# Minibinder mutations against a GntR-like protein from Burkholderiaceae

The target is a GntR-like protein from Burkholderiaceae.

Target sequence: MKNVPHTVTDAAIATIQNRIETGAYPVGSLLPAQRQLSEELEISRASLREALSTLEALGMLTIRPGKGVYVERAQAGTDHPWRFAGRSSPPDTYQMRYALEGFTARMAALAVSDADLAWFEENLAALHVALVDNALDDASQLDFEFHMRIVGLAGNAAIESILRDSADIMKESQRMPFYRRELMLSTFHEHRVILDALIARDSAAAGRAIETHIEGAAQRAGVFFPTPRG

Starting binder sequence: SLIEEFKEDVEIFIDIFKRGFELFLRMIRKRIKSGLGGNPEEFIKEIKAFLKMFYPILKHFPRIVKRFLKRLKEEKREES

Predicted structure:
Amino acid sequence: MKNVPHTVTDAAIATIQNRIETGAYPVGSLLPAQRQLSEELEISRASLREALSTLEALGMLTIRPGKGVYVERAQAGTDHPWRFAGRSSPPDTYQMRYALEGFTARMAALAVSDADLAWFEENLAALHVALVDNALDDASQLDFEFHMRIVGLAGNAAIESILRDSADIMKESQRMPFYRRELMLSTFHEHRVILDALIARDSAAAGRAIETHIEGAAQRAGVFFPTPRG
Amino acid sequence: SLIEEFKEDVEIFIDIFKRGFELFLRMIRKRIKSGLGGNPEEFIKEIKAFLKMFYPILKHFPRIVKRFLKRLKEEKREES
Repeated sequence: MKNVPHTVTDAAIATIQNRIETGAYPVGSLLPAQRQLSEELEISRASLREALSTLEALGMLTIRPGKGVYVERAQAGTDHPWRFAGRSSPPDTYQMRYALEGFTARMAALAVSDADLAWFEENLAALHVALVDNALDDASQLDFEFHMRIVGLAGNAAIESILRDSADIMKESQRMPFYRRELMLSTFHEHRVILDALIARDSAAAGRAIETHIEGAAQRAGVFFPTPRG
Repeated sequence: SLIEEFKEDVEIFIDIFKRGFELFLRMIRKRIKSGLGGNPEEFIKEIKAFLKMFYPILKHFPRIVKRFLKRLKEEKREES
């Protein structure tokens, strides 16, 4: 089954979010009327309403009944200036993570200790429990901690700071309302592949496993970004 | 099905425990080969990390069973 109706909504989210972050929809401005916008994006009004609701949950816009939809912030879920504020989008953010986390995972494979490996197995066990309990917020936090532990092992404070500053946006987008055991298990299995590469101390495998996981995570969130592999 | 999900969760639990135990043995064998040399605080830290890992893993199995039984009870109520 290749028909995925929520993919249309996810593409709309990425498009609108990119327009807000790049300033095409300035902070404080009124978005086009929903009928006009749905026609422009070639999506149903229901799909557009879902996309707008998601962006409101991310804090980027406010839906004012009877008055329209206003841009609230240029970037989701952050109080601190980011060097790329207003120009970073979910696709750009995932692409940045792909590049930087791919590098840090390759370095982490060379630096990981036995104590670190025990920590990662505990994290995977906790992620599985969060899945069993349907605790999506706990799962998102465990996912964040897994990635940031690997980033920290690379020993580059500048990269860690950049990725930690973007994590609020990522954690908010990971709270998007989809509730499917298979999607949560995909994350678990992807983390297992990454950890196996770290156990083997295989830099190339670790980097590729992280890159594949970030592509998968973005796809599940309805965010598409180009990579050198296609 | 609910039963297939439970079987998968049990298999995941077994795999996590097995892999964690294998890592622990690998760490122990490495320390034995080095003649237990090096920093005793580092060795103790490693032991503590693995004990910290095993405790919550063992606690996960009752939660898997409890969740399955809860869902099974809910399924039976919906059928009646």

All structures and effects described here come from a structural model and are predictions that no experiment has verified.

## The middle of the interface

The first variant carries G20P, at a glycine in the binder's first helix that has no stable contact with the target. When this mutation is modeled, the complex is strongly destabilized. Pro20 reaches the target's Glu121, but binder Phe50 and Pro56 lose contacts with target Ala118 and Glu122. Proline lacks a backbone amide hydrogen, so it probably distorts the helix.

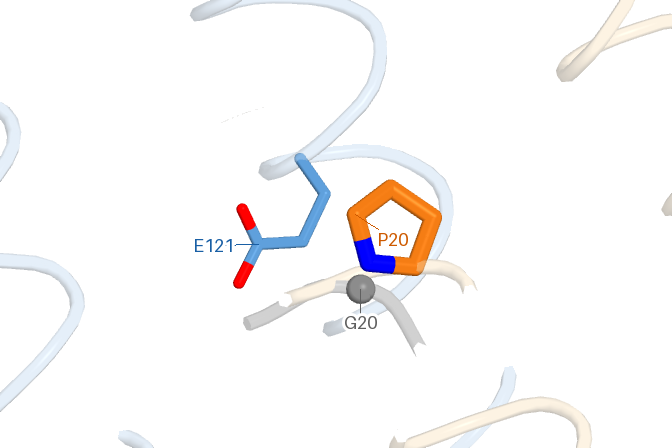
G20P beside target Glu121, with the old side chain in gray, the new one in orange and target residues in blue, as in the other close-ups. Throughout, dashed lines are the polar contacts of just the one model drawn; only those that persist from model to model count as bonds in the text.

I16Y replaces a first-helix isoleucine that rests against the target's Ala125 and Phe188. Predicted binding drops. Tyr16 keeps both contacts, adds target Leu124 and hydrogen-bonds to the backbone of Leu124 and Ala125. This largely nonpolar patch may accommodate a compact aliphatic side chain better than a bulky ring with a hydroxyl to bury.

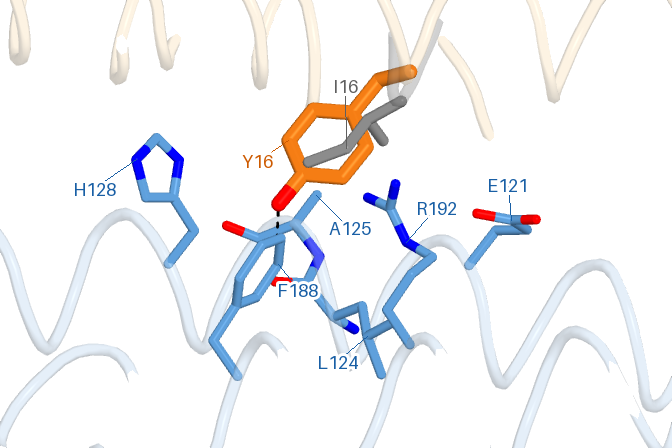
I16Y with target Glu121, Leu124, Ala125, His128, Phe188 and Arg192.

G20H+H60W changes the same glycine together with His60, a second-helix residue lying against the target's Ala125 and Val129. Adding this pair is expected to make binding much weaker. His20 touches target Glu121, while Trp60 retains Val129 but loses Ala125. Either larger side chain could crowd the interface, and their effects cannot be separated. The starting sequence remains the working design.

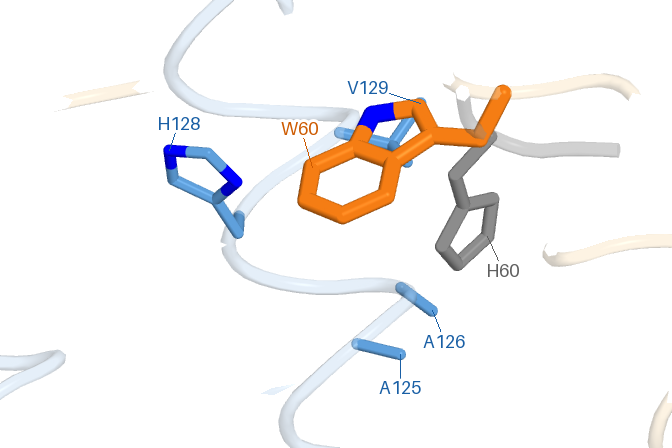
H60W with target Ala125, Ala126, His128 and Val129.

## The margins of the interface

E46K+R67E reverses two charges on the binder's second helix. Glu46 sits near the target's similarly charged Asp114, and Arg67 touches target Val132 and hydrogen-bonds to its backbone. With both mutations modeled, the complex is greatly destabilized. Lys46 finds no lasting partner, and Glu67 stays against Val132 without the hydrogen bond. Glu67 may be unwelcome near the target's acidic Asp133, although the loss cannot be assigned to either mutation.

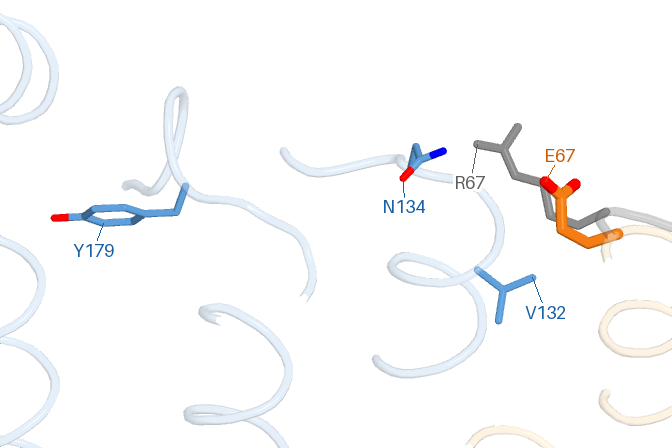
R67E with target Val132, Asn134 and Tyr179.

E8Y replaces a glutamate early in the first helix that forms a salt bridge with the target's Arg181. Binding, given this mutation, is predicted to drop sharply. Tyr8 instead touches target Val4, Pro5 and Leu185 and hydrogen-bonds to His189, while binder Glu5 loses its backbone hydrogen bond to Arg181. The new contacts apparently do not compensate for the missing charge pair.

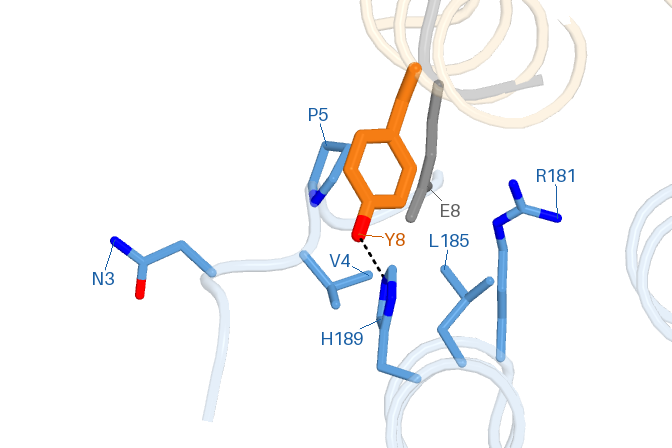
E8Y with target Asn3, Val4, Pro5, Arg181, Leu185 and His189, with the old binder superposed on the new pose.

M27K alters a first-helix methionine that leans on the target's Asp114. The mutation should make binding much weaker, according to the model. Despite its complementary charge, Lys27 only grazes Asp114, and binder Phe50 loses its contact with target Ala118. Methionine probably supplies nonpolar packing that a charged side chain cannot replace.

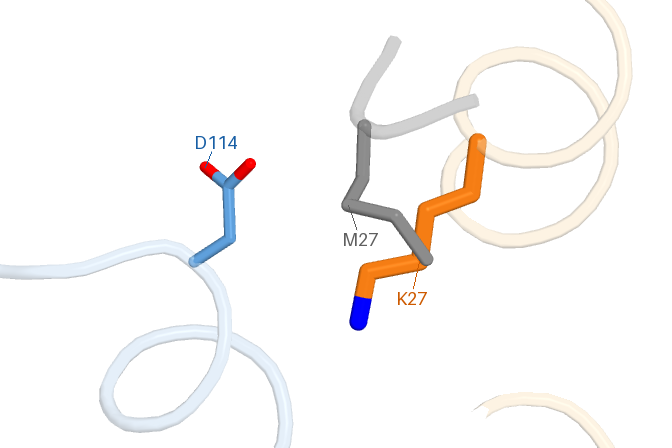
M27K beside target Asp114.

R67V changes only the binder arginine that touches and hydrogen-bonds to the target's Val132. When it is modeled, the complex is essentially unaffected. Val67 gives up the hydrogen bond but lies against both Val132 and Asp133, suggesting that simple packing is enough at this edge. The working design is still the starting sequence.

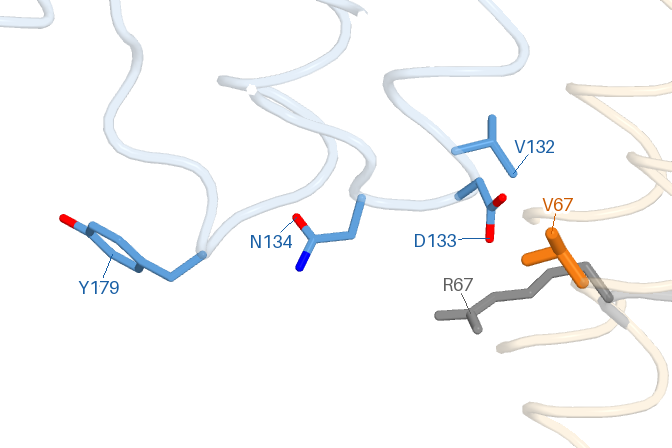
R67V with target Val132, Asp133, Asn134 and Tyr179.

## The first helix

R26K exchanges one basic residue for another. The binder's Arg26 forms a salt bridge with target Asp114, hydrogen-bonds to the backbone of Ile199 and lies near the positive Arg201. Computed binding drops. Lys26 keeps the salt bridge and remains near Arg201, but the bond to Ile199 disappears. Arginine's longer reach and additional hydrogen-bond donors probably let it engage both partners at once.

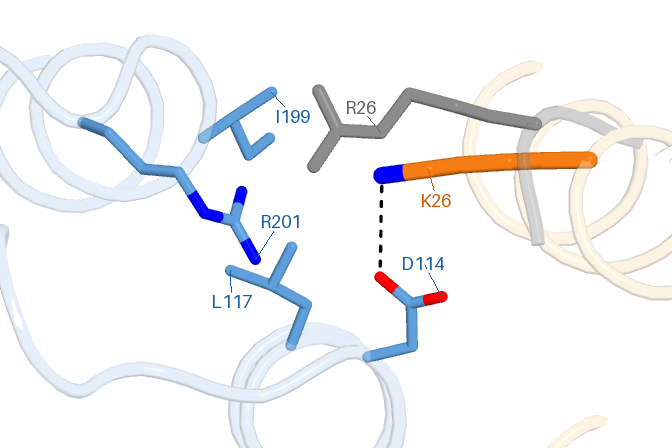
R26K with target Asp114, Leu117, Ile199 and Arg201.

K30R makes the reverse exchange one turn farther along, where binder Lys30 pairs with target Asp114 and also sits near Arg201. Adding it is predicted to make binding tighter. Arg30 preserves the salt bridge without the close approach to Arg201. Elsewhere, binder Ile16 gains a contact with target His128, and binder Lys52 pairs with target Glu122. Reduced repulsion and the good fit of a guanidinium group to a carboxylate may explain the gain. The K30R variant becomes the working design.

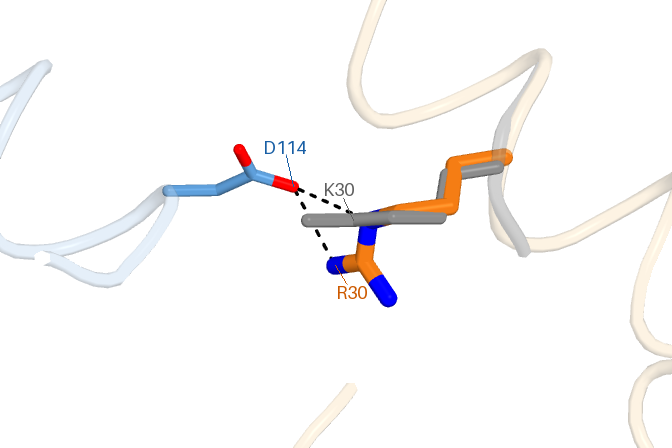
K30R beside target Asp114, with the old binder superposed on the new pose.

I3L changes a residue near the binder's N-terminus that does not consistently touch the target. The modeled complex is about as stable as before. Leu3 also stays clear of the target, as might be expected for a conservative substitution outside the interface, and it is not carried forward.

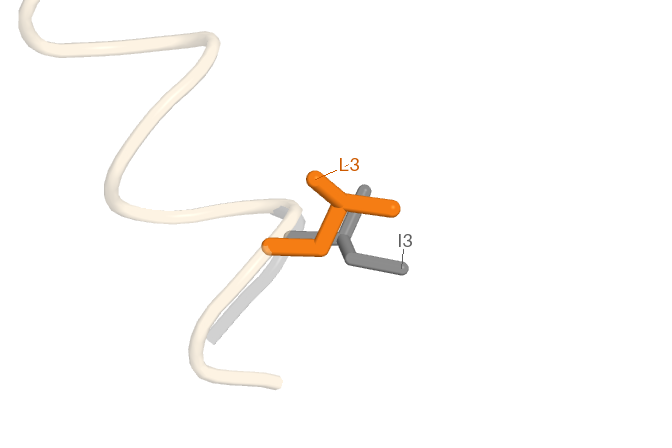
I3L, with no target residue close enough to be drawn.

L23W+E75I combines mutations in both helices. Binder Leu23 nestles against the target's Leu117, Glu121 and Ile199, whereas Glu75 has no regular partner on the target. Predicted binding stays level. Trp23 keeps Leu117, exchanges its other contacts for Asp114 and Ala118, and hydrogen-bonds to the Asp114 backbone. Ile75 remains out of contact. Binder Arg26 loses its bond to target Ile199, so gains and losses may cancel. Neither mutation is retained.

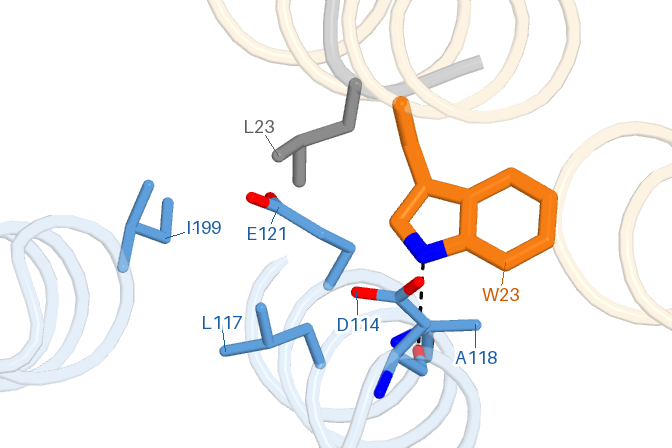
L23W with target Asp114, Leu117, Ala118, Glu121 and Ile199.

D9F+R26N replaces two charged binder residues. Asp9 hydrogen-bonds to the target's His128, touches Val132 and forms a salt bridge with Arg181, while Arg26 touches Ile199 and bonds to its backbone. Adding the pair is expected to make binding far weaker. The model cannot place this binder with confidence, so no new contacts can be described. Removing polar anchors from opposite ends of the helix is a plausible cause, but the share of each is unknown.

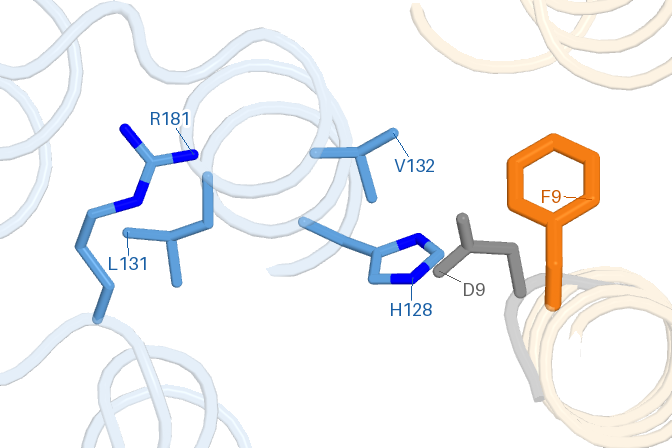
D9F with target His128, Leu131, Val132 and Arg181.

R30I substitutes a nonpolar residue for the binder arginine that pairs with the target's Asp114. When it is modeled, the complex is destabilized. Ile30 scarcely reaches Asp114, and neighboring binder residues Leu23 and Arg26 lose their hold on target Ile199. The salt bridge probably helps secure this end of the helix, and the working design keeps Arg30.

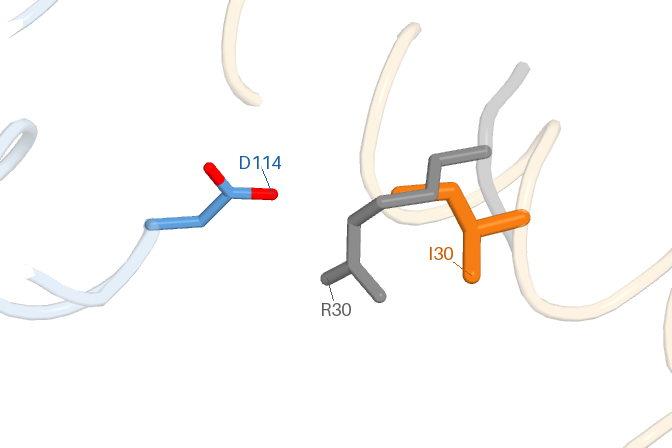
R30I beside target Asp114.

## The second helix

E46R places a positive charge where the binder's Glu46 lies near the negative Asp114 of the target. Binding is predicted to drop steeply. Arg46 forms no lasting contact with the target, and binder Leu23 and Arg26 again lose target Ile199. The local contacts do not explain so large a loss. One possibility, also consistent with the earlier Lys46 variant, is that Glu46 balances positive charges within the binder.

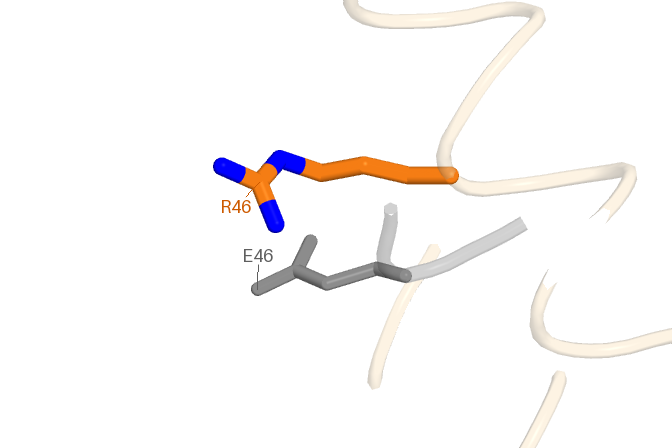
E46R, with the old binder superposed on the new pose and no target residue close enough to be drawn.

F50W enlarges a binder aromatic residue that sits against the target's Asp114 and Ala118. In the model, adding it makes binding weaker. Trp50 loses Asp114 and only brushes Ala118, and the salt bridge between binder Lys52 and target Glu122 disappears. The larger ring probably cannot settle into the space that phenylalanine occupies.

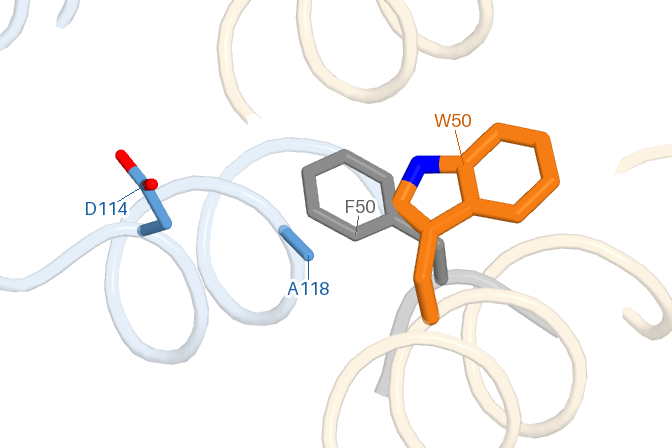
F50W with target Asp114 and Ala118.

M53Q+R71K changes binder Met53, which touches the target's Ala118, Glu121 and Glu122, along with Arg71, which has no persistent target contact. When the pair is modeled, the complex is stabilized. Gln53 keeps Ala118 and now meets Ala115 and Trp119, while Lys71 stays away from the target. Binder Ile16 gains target Glu121 and Leu124 but loses His128, and binder Arg26 gives up its bond to target Ile199. The shifted contacts suggest a better-seated binder, although neither mutation is tested alone. Both join K30R in the working design.

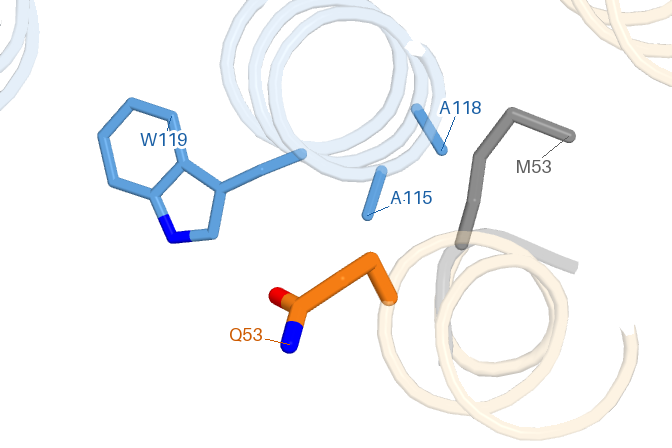
M53Q with target Ala115, Ala118 and Trp119, with the old binder superposed on the new pose.

K52R+I57S alters binder Lys52, which now has no stable partner on the target, and Ile57, which lies against target Glu122 and Ala125. Predicted binding drops. Arg52 makes no steady contact either, and Ser57 trades the packing for a backbone hydrogen bond with Glu122. Binder Ile16 and Gln53 also lose target Leu124 and Ala115, respectively. The missing nonpolar bulk at position 57 is a likely cause, though a contribution from K52R cannot be excluded.

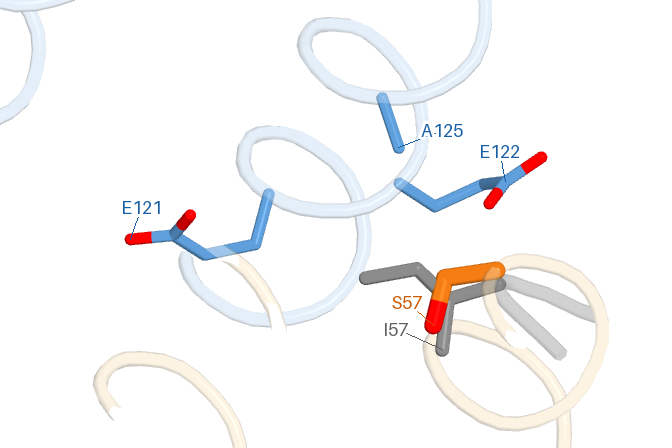
I57S with target Glu121, Glu122 and Ala125.

P56M replaces a binder proline that rests against the target's Glu122. Adding it is expected to make binding weaker. Met56 still touches Glu122, but binder Ile16 loses target Glu121 and Leu124, and binder Gln53 loses target Ala115. Proline may shape the second helix in a way that favors those contacts.

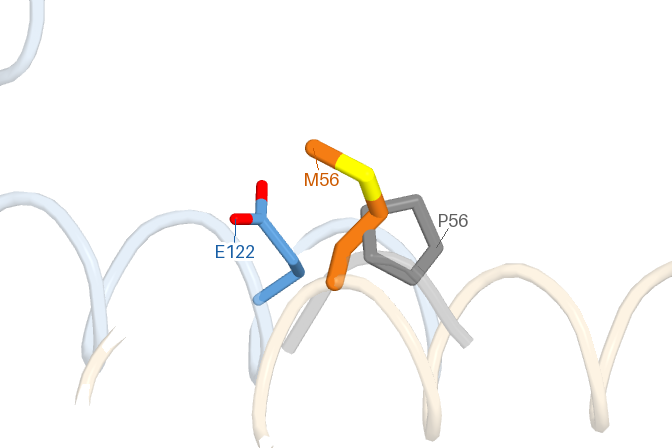
P56M beside target Glu122.

## The interface as a whole

The best design carries K30R+M53Q+R71K. It is predicted to bind better than the starting design, and its interface is modeled with confidence.

Final binder sequence: SLIEEFKEDVEIFIDIFKRGFELFLRMIRRRIKSGLGGNPEEFIKEIKAFLKQFYPILKHFPRIVKRFLKKLKEEKREES

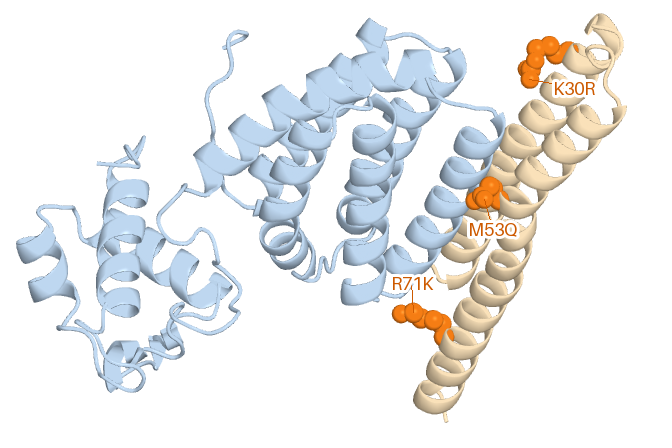
The final complex, with the target in pale blue, the binder in pale orange and the side chains that differ from the start as orange spheres.

The predictions favor a binder that covers the target's helical surface with well-fitted nonpolar side chains and places complementary charges at either end. At one end, binder Glu8 and Asp9 pair with target Arg181, and Asp9 also hydrogen-bonds to His128. At the other, target Asp114 is best served by arginine at binder position 30, with Met27 and Phe50 packed alongside. Arginine is also preferred to lysine at position 26, although its contacts do not persist in the final model.

Between these ends, the favored arrangement has binder Ile16 against target Leu124, Ala125 and Phe188, Leu23 against Leu117 and Ile199, and Pro56 and Ile57 against Glu122. Gln53 near target Ala115, Ala118 and Trp119 is favored in combination with Lys71. Binder Ile12 covers target His128 and Phe188, and binder Arg19 pairs with target Asp196, but neither is tested by mutation. Binder positions 3 and 67 appear to tolerate leucine and valine, respectively.

The predictions argue against larger rings at binder positions 16 and 50, replacing Gly20 or Pro56, removing the acid at position 8, and introducing a positive charge at 27 or 46. Against this target, an extra hydrogen bond or a nominally complementary charge appears to be worth little if the surrounding fit is disturbed.